User: The target is UPF0235 protein DRI61_01415 from Chloroflexota, possibly just one domain of it: MKKIKFHITKAERGAAFTVVVIPRAKRNEIVGRYGDAIKVKIAAPPEKGKANKELISFLSEKLGVEKSRLEIVAGATSRSKVVSVIGMSPQEVEERLLS

The starting design is an 89-residue minibinder: SRKERIDTQIFNVWVAINSIFNMEPKEMIKNFEEEKEKIERAIKNIKKYAVTEEQRREGKQLEKDFKELKKFVKEVKKEEEELEEEEHQ

Backbone model:
Amino acid sequence: MKKIKFHITKAERGAAFTVVVIPRAKRNEIVGRYGDAIKVKIAAPPEKGKANKELISFLSEKLGVEKSRLEIVAGATSRSKVVSVIGMSPQEVEERLLS
Amino acid sequence: SRKERIDTQIFNVWVAINSIFNMEPKEMIKNFEEEKEKIERAIKNIKKYAVTEEQRREGKQLEKDFKELKKFVKEVKKEEEELEEEEHQ
Repeated sequence: MKKIKFHITKAERGAAFTVVVIPRAKRNEIVGRYGDAIKVKIAAPPEKGKANKELISFLSEKLGVEKSRLEIVAGATSRSKVVSVIGMSPQEVEERLLS
Repeated sequence: SRKERIDTQIFNVWVAINSIFNMEPKEMIKNFEEEKEKIERAIKNIKKYAVTEEQRREGKQLEKDFKELKKFVKEVKKEEEELEEEEHQ
């Protein structure tokens, strides 16, 4: 059950995945797989609004999608966050973030 | 368009509900309490502004799913409270 967090949906509408955020990094960086999540360094203060905005901007760039297709749907105030993306399969997300 | 916006809300609510269901007990409770008002508002918005019959059906299903999540979280809270009481006896 927990091993499917990375691939929460099979709907044509999109994908969802969990990120573990390390704020105050020197640069934005995909660190790699961390259990069922993706560990990400974010070059922004730990204040929830700033790091979250920078995370979405970074993921928008890495995935090649508009920010409006991304949402933090759970865990906005947590180190561990669930992110949704519209118009991209779970396999495409994995390829772009972990390749 | 409104149809696309409602489709996005349906997907995001579905992801939120299913993600919380799959969390460990303490994390599930925390995330449910943090997200429940947002989820409720989104479901009301979907039902009010749905453009298609399919969207209306999806909104009703999400409402049912959210009620099941709420019920499950109540059960999980009781179990966590009982475990904490046993640890302090």

How does it sit?

Expert: The structures and changes in binding described here are all computed, and none is measured. Binder helix 1 lies across the target's strands. Its F11 nestles among target T9, R13, G14, A15, S84 and I86, its N12 hydrogen-bonds to S84, and its V15 rests on A16 and V73. From helix 2, N31 and E34 hydrogen-bond to the target loop at G75 and T77, while K38 pairs with target E71. Binder D7 and E58 form salt bridges with target R13.

User: Each round is compared with the reference, the best design so far. What about K30Y, where the helix 2 lysine grazes target S78?

Expert: It is a predicted loss. The tyrosine hydrogen-bonds to target T77, but the binder repositions and its W14 leaves target T9. Accommodating the ring may cost more than the bond returns.

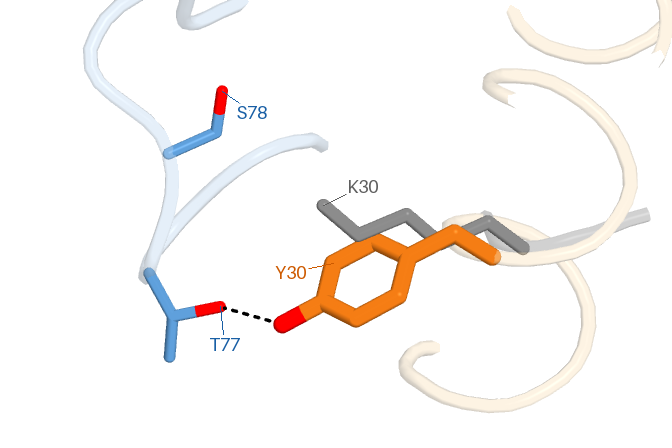
K30Y beside target T77 and S78, with the old side chain gray, the new one orange and target residues blue. These views use one predicted model apiece and draw its polar contacts as dashes; the description keeps to bonds found in a majority of the models.

User: And N12E/E27Q/E35K? N12 meets target E71, V73 and S84, E27 brushes target S80, and E35 leans on target A74.

Expert: The calculation strongly disfavors this set and finds no reliable binding arrangement. A glutamate at 12 could repel target E71, though no substitution is isolated.

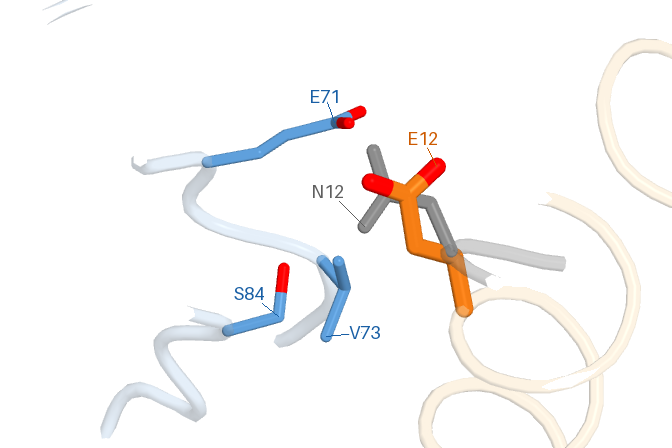
N12E with target E71, V73 and S84.

User: What of E24K/E34A/E35R? Loop residue E24 has no lasting contact, E34 bonds to target T77, and E35 lies against target A74.

Expert: These are predicted to be damaging. R35 pairs with target E71 and bonds to the backbone of I72 and V73, but K24 and A34 hold nothing. The binder also moves, parting its W14 from target T9. Those losses may outweigh the arginine's contacts.

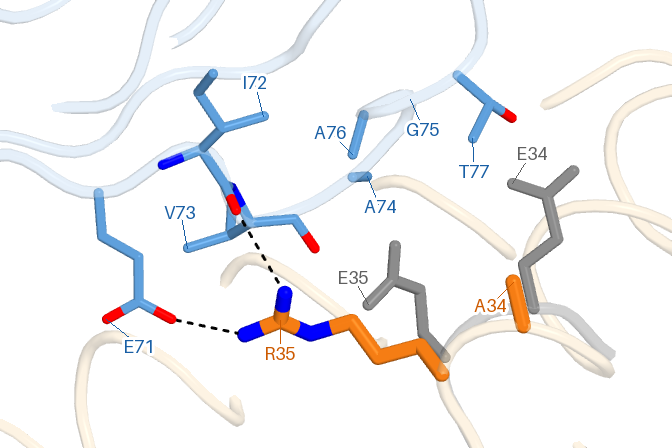
E35R and E34A along target E71 to T77.

User: Next is S19A/N22Q/F72Y. In helix 1, S19 touches target V82 and N22 skims target K5, while F72 in helix 3 stays clear.

Expert: This gives a predicted gain and becomes the reference. A19 keeps the V82 contact, Q22 lightly touches target M1 and K3, and Y72 has no consistent partner. Alanine plausibly suits both the helix and the nonpolar valine, but the credit cannot be divided.

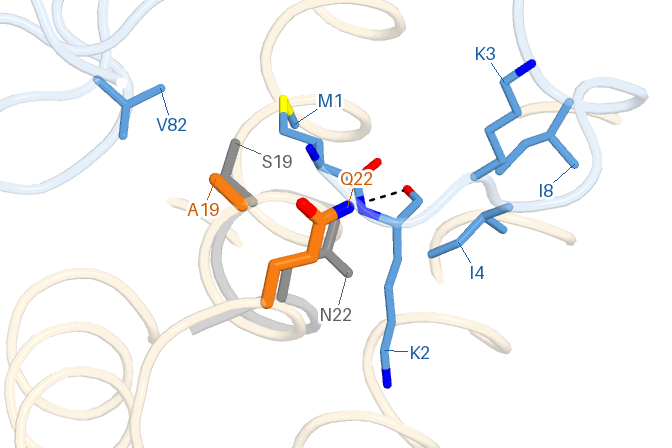
N22Q and S19A near target M1 to I4, I8 and V82.

User: How about D7S/A16L/N18V in helix 1? D7 pairs with target R13, A16 sits against target V73, and N18 has no regular partner.

Expert: The predicted loss is large. V18 reaches target I4, but S7 gives up the salt bridge and L16 only grazes target V73 and A74. Binder N31 and E34 lose their bonds to the target loop, perhaps because leucine wedges the surfaces apart.

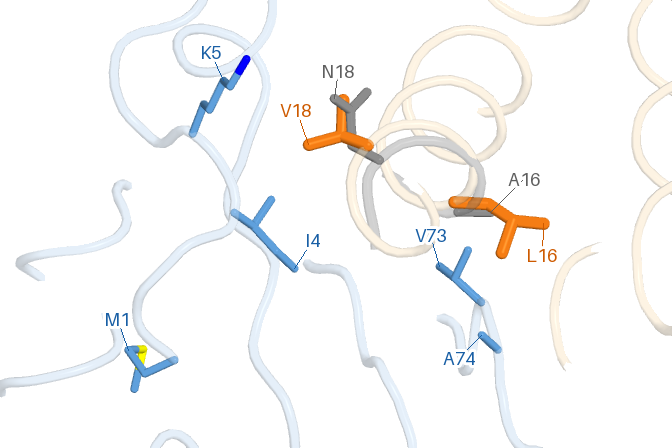
A16L and N18V with target M1, I4, K5, V73 and A74.

User: Consider W14A/K30T/E35R. W14 in helix 1 covers target F6 and I8, K30 brushes S78, and E35 touches A74.

Expert: Together they are predicted to be tolerated, and the reference stands. A14 and T30 lose contact, while R35 again engages target E71, I72 and V73. Either the effects cancel or the tryptophan contributes less than its size suggests.

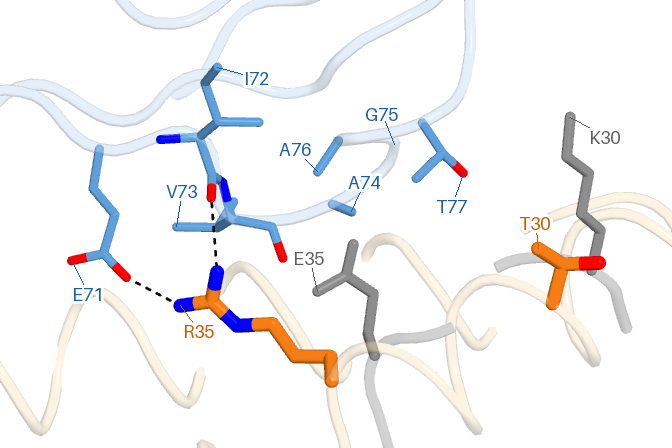
E35R and K30T beside target E71 to T77.

User: And I10R/E27K/D65F? I10 skims target I8 and R13, E27 skims target S80, and D65 in helix 3 has no persistent contact.

Expert: The calculation disfavors them. R10 and F65 find no partner, and K27 still only brushes S80. Added positive charge might suit this lysine-rich target poorly, but the contacts offer little explanation.

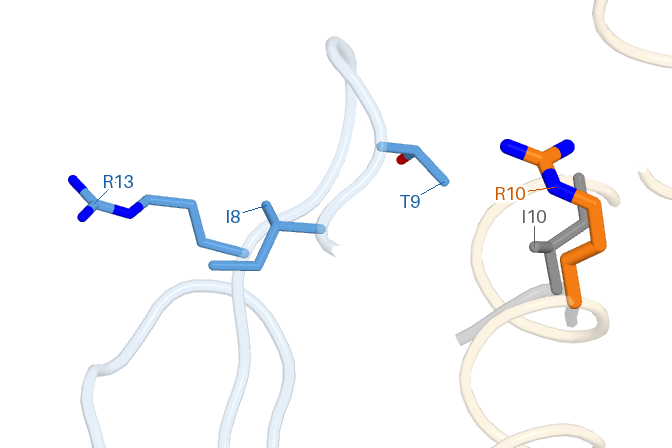
I10R near target I8, T9 and R13.

User: What does E68I do alone? This helix 3 glutamate stays off the target.

Expert: No appreciable change is predicted, so it is not kept. The isoleucine also stays clear, which probably explains the indifference.

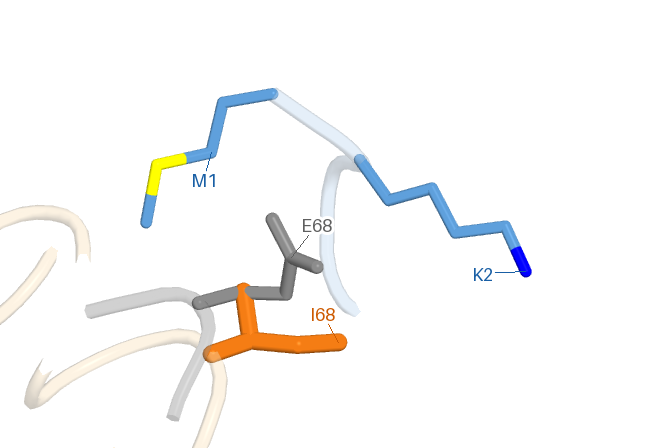
E68I with target M1 and K2.

User: And E58L, where the helix 3 glutamate now rests on target I8?

Expert: It is predicted to be neutral, leaving the reference unchanged. L58 grazes target T9, and binder D7 comes near the like-charged target E12. Position 58 seems not to need its charge in this design.

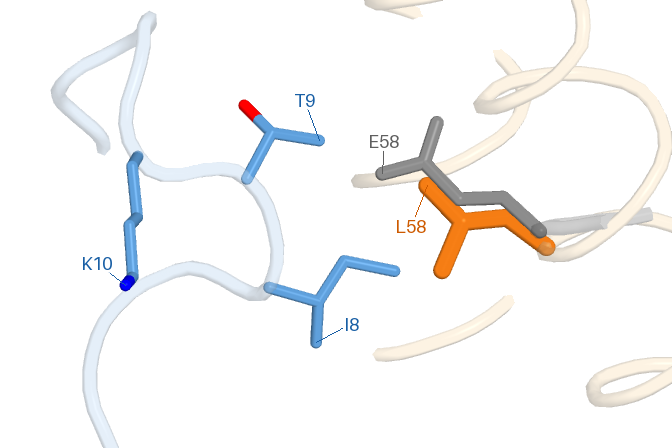
E58L beside target I8, T9 and K10.

User: What about Q61E? That helix 3 glutamine lies against target H7 and hydrogen-bonds to it.

Expert: The substitution is predicted to be tolerated, though it is not adopted. E61 lets go of H7, suggesting that this bond is worth little.

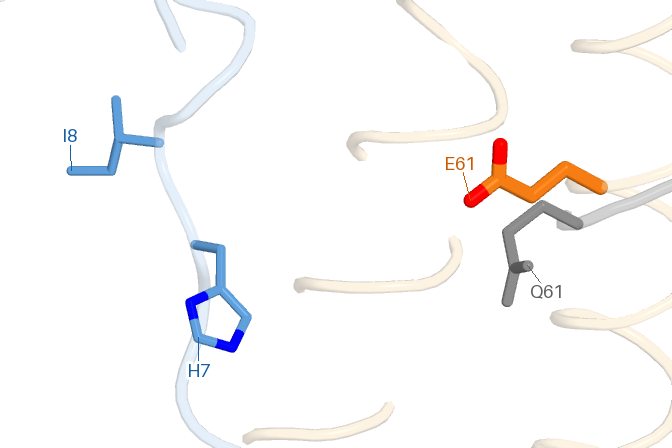
Q61E with target H7 and I8.

User: Then W14S, replacing the ring that covers target F6 and I8?

Expert: This is favored by the calculation and joins the reference. S14 hydrogen-bonds to the backbone of target H7 and T9 and fits against I8 and T9. Binder D7 gains a salt bridge to target K10, and binder I10 meets target T9 and K10. Serine likely lets this target loop come closer while offering a hydroxyl that the earlier alanine lacks.

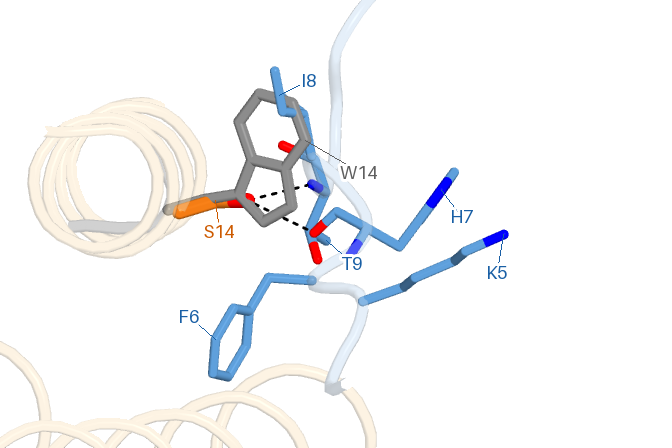
W14S along target K5 to T9.

User: How does F11S/A16L/D65N fare? F11 is surrounded by target I8, K10, A11, G14, A15 and I86. A16 touches target V73, and D65 now meets target F6.

Expert: It is predicted to be severely damaging, with no dependable placement of the binder. Serine would leave the phenylalanine's pocket largely empty, and leucine may crowd V73, so either could be responsible.

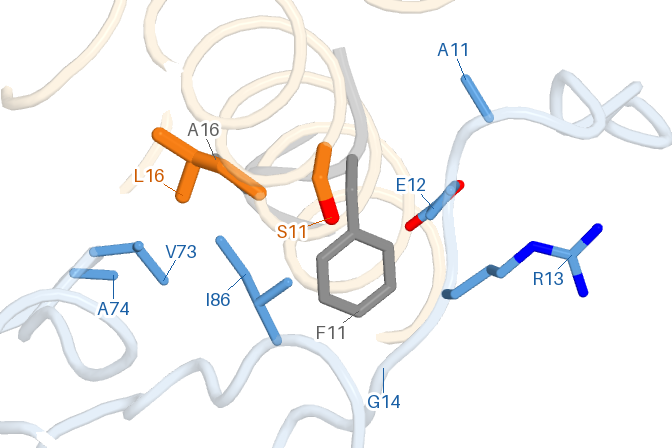
F11S and A16L with target A11 to G14, V73, A74 and I86.

User: Take E58D/K71H/Y72E in helix 3. E58 now touches target T9 and pairs with K10, K71 is free, and Y72 rests on target M1.

Expert: The result is a predicted loss. D58 bonds to target T9 but loses K10, H71 stays free, and E72 pairs with target K2. Binder D7 loses target R13, and binder I10 loses T9 and K10. A looser hold on this loop, or the missing tyrosine ring, may be the cause.

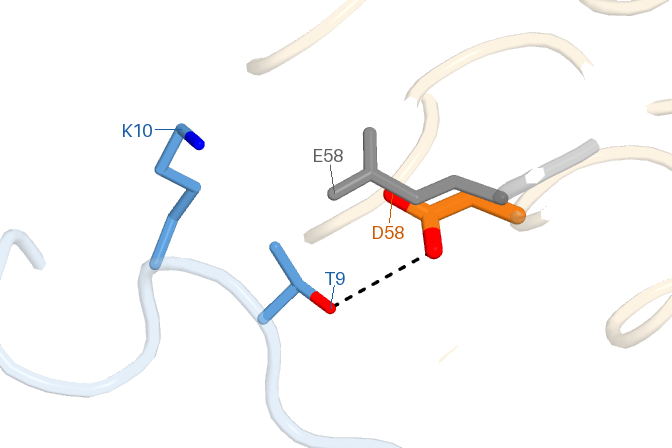
E58D beside target T9 and K10.

User: And D7E/F11D/E34N? D7 pairs with target K10 and R13, F11 fills its pocket, and E34 bonds to target T77.

Expert: A large loss is predicted, and the complex cannot be modelled with confidence. Burying a charged aspartate in place of F11 is the likeliest problem, although the other substitutions may contribute.

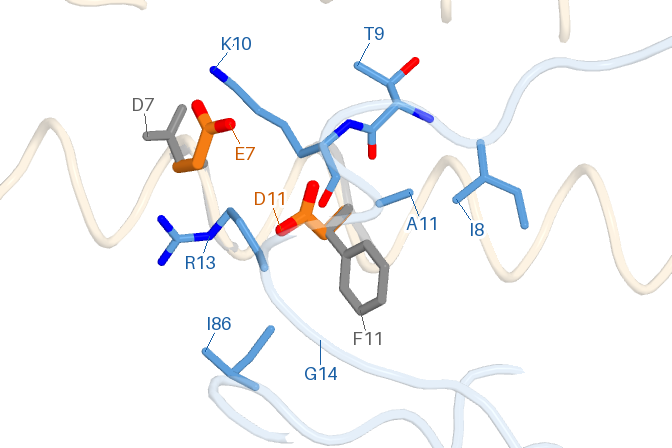
F11D and D7E, superimposed on the reference, with target I8 to A11, R13, G14 and I86.

User: What about F21A/E35T/E68I? F21 in helix 1 contacts target I4 and F6, E35 touches A74, and E68 now meets target F6.

Expert: The set is predicted to be advantageous and becomes the reference. A21 and I68 both touch target F6, while T35 grazes V73. Binder Q22 gains hydrogen bonds with target K3 and I4, and binder E24 pairs with K3. Binder D7, S14 and E58 give up contacts with target R13, H7 and K10, respectively. Removing the ring may let the target's N-terminal segment settle closer, but its effect is not isolated, and E68I alone was neutral in an earlier design.

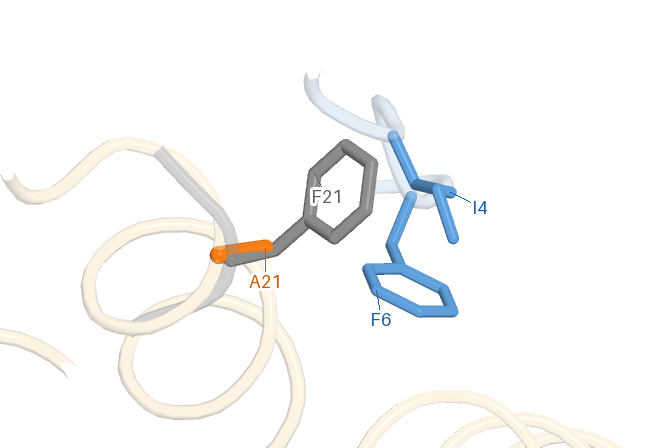
F21A with target I4 and F6.

User: And A16L/K30R/L69R? A16 sits against target V73, K30 brushes T77 and S78, and L69 in helix 3 touches target F6.

Expert: These are heavily disfavored by the calculation. L16 moves to target A74, R30 skims S78, and R69 abandons F6. The binder slides, so its D7 regains target R13 and its A19 meets H7, but its I10 loses T9 and its F11 and S14 lose I8. Crowding at 16 and a charge beside F6 are both plausible causes.

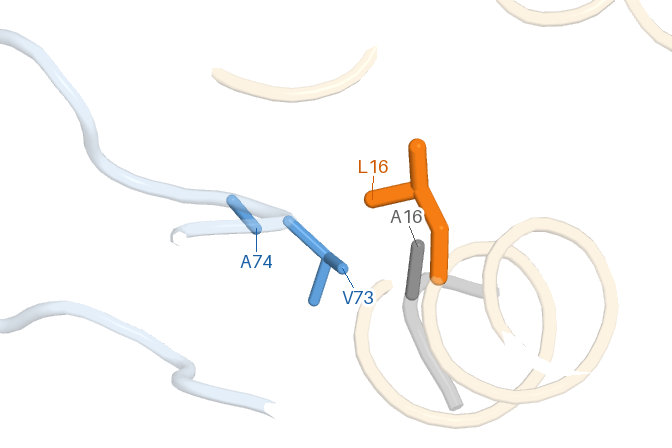
A16L with target V73 and A74.

User: Which design comes out best?

Expert: The one carrying W14S/S19A/F21A/N22Q/E35T/E68I/F72Y, a large predicted gain over the start with a confidently modelled interface: SRKERIDTQIFNVSVAINAIAQMEPKEMIKNFEETKEKIERAIKNIKKYAVTEEQRREGKQLEKDFKILKKYVKEVKKEEEELEEEEHQ

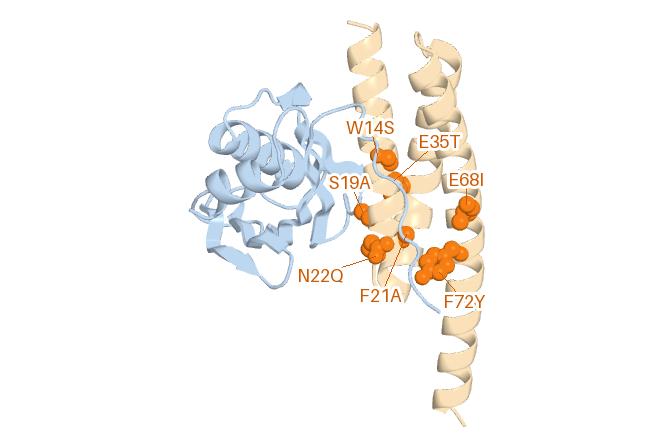
The final complex, with the target pale blue, the binder pale orange and side chains that differ from the start as orange spheres.

User: So what does this target want from a binder?

Expert: The predictions favor a close-fitting helix 1, with aromatic F11 among target I8, G14, A15 and I86, neutral N12 bonding to target E71 and S84, and nonpolar V15 and A16 against target V73. Small residues suit binder positions 14, 19 and 21. The clearest evidence is for serine at 14, which bonds to the target's backbone.

The favored design also surrounds target F6 with binder I17, A21, I68 and L69, and holds the target's N-terminus with Q22, E24 and Y72. On the other flank, binder N31 and E34 bond to the target's G75 and T77, and K38 pairs with E71.

The predictions argue against tyrosine at binder position 30. Leucine at 16, serine or aspartate at 11, and glutamate at 12 appear only in large predicted losses, though always alongside other substitutions. Extra bonds, such as those of R35, do not guarantee a predicted gain, and the calculation seems to favor a close overall fit more.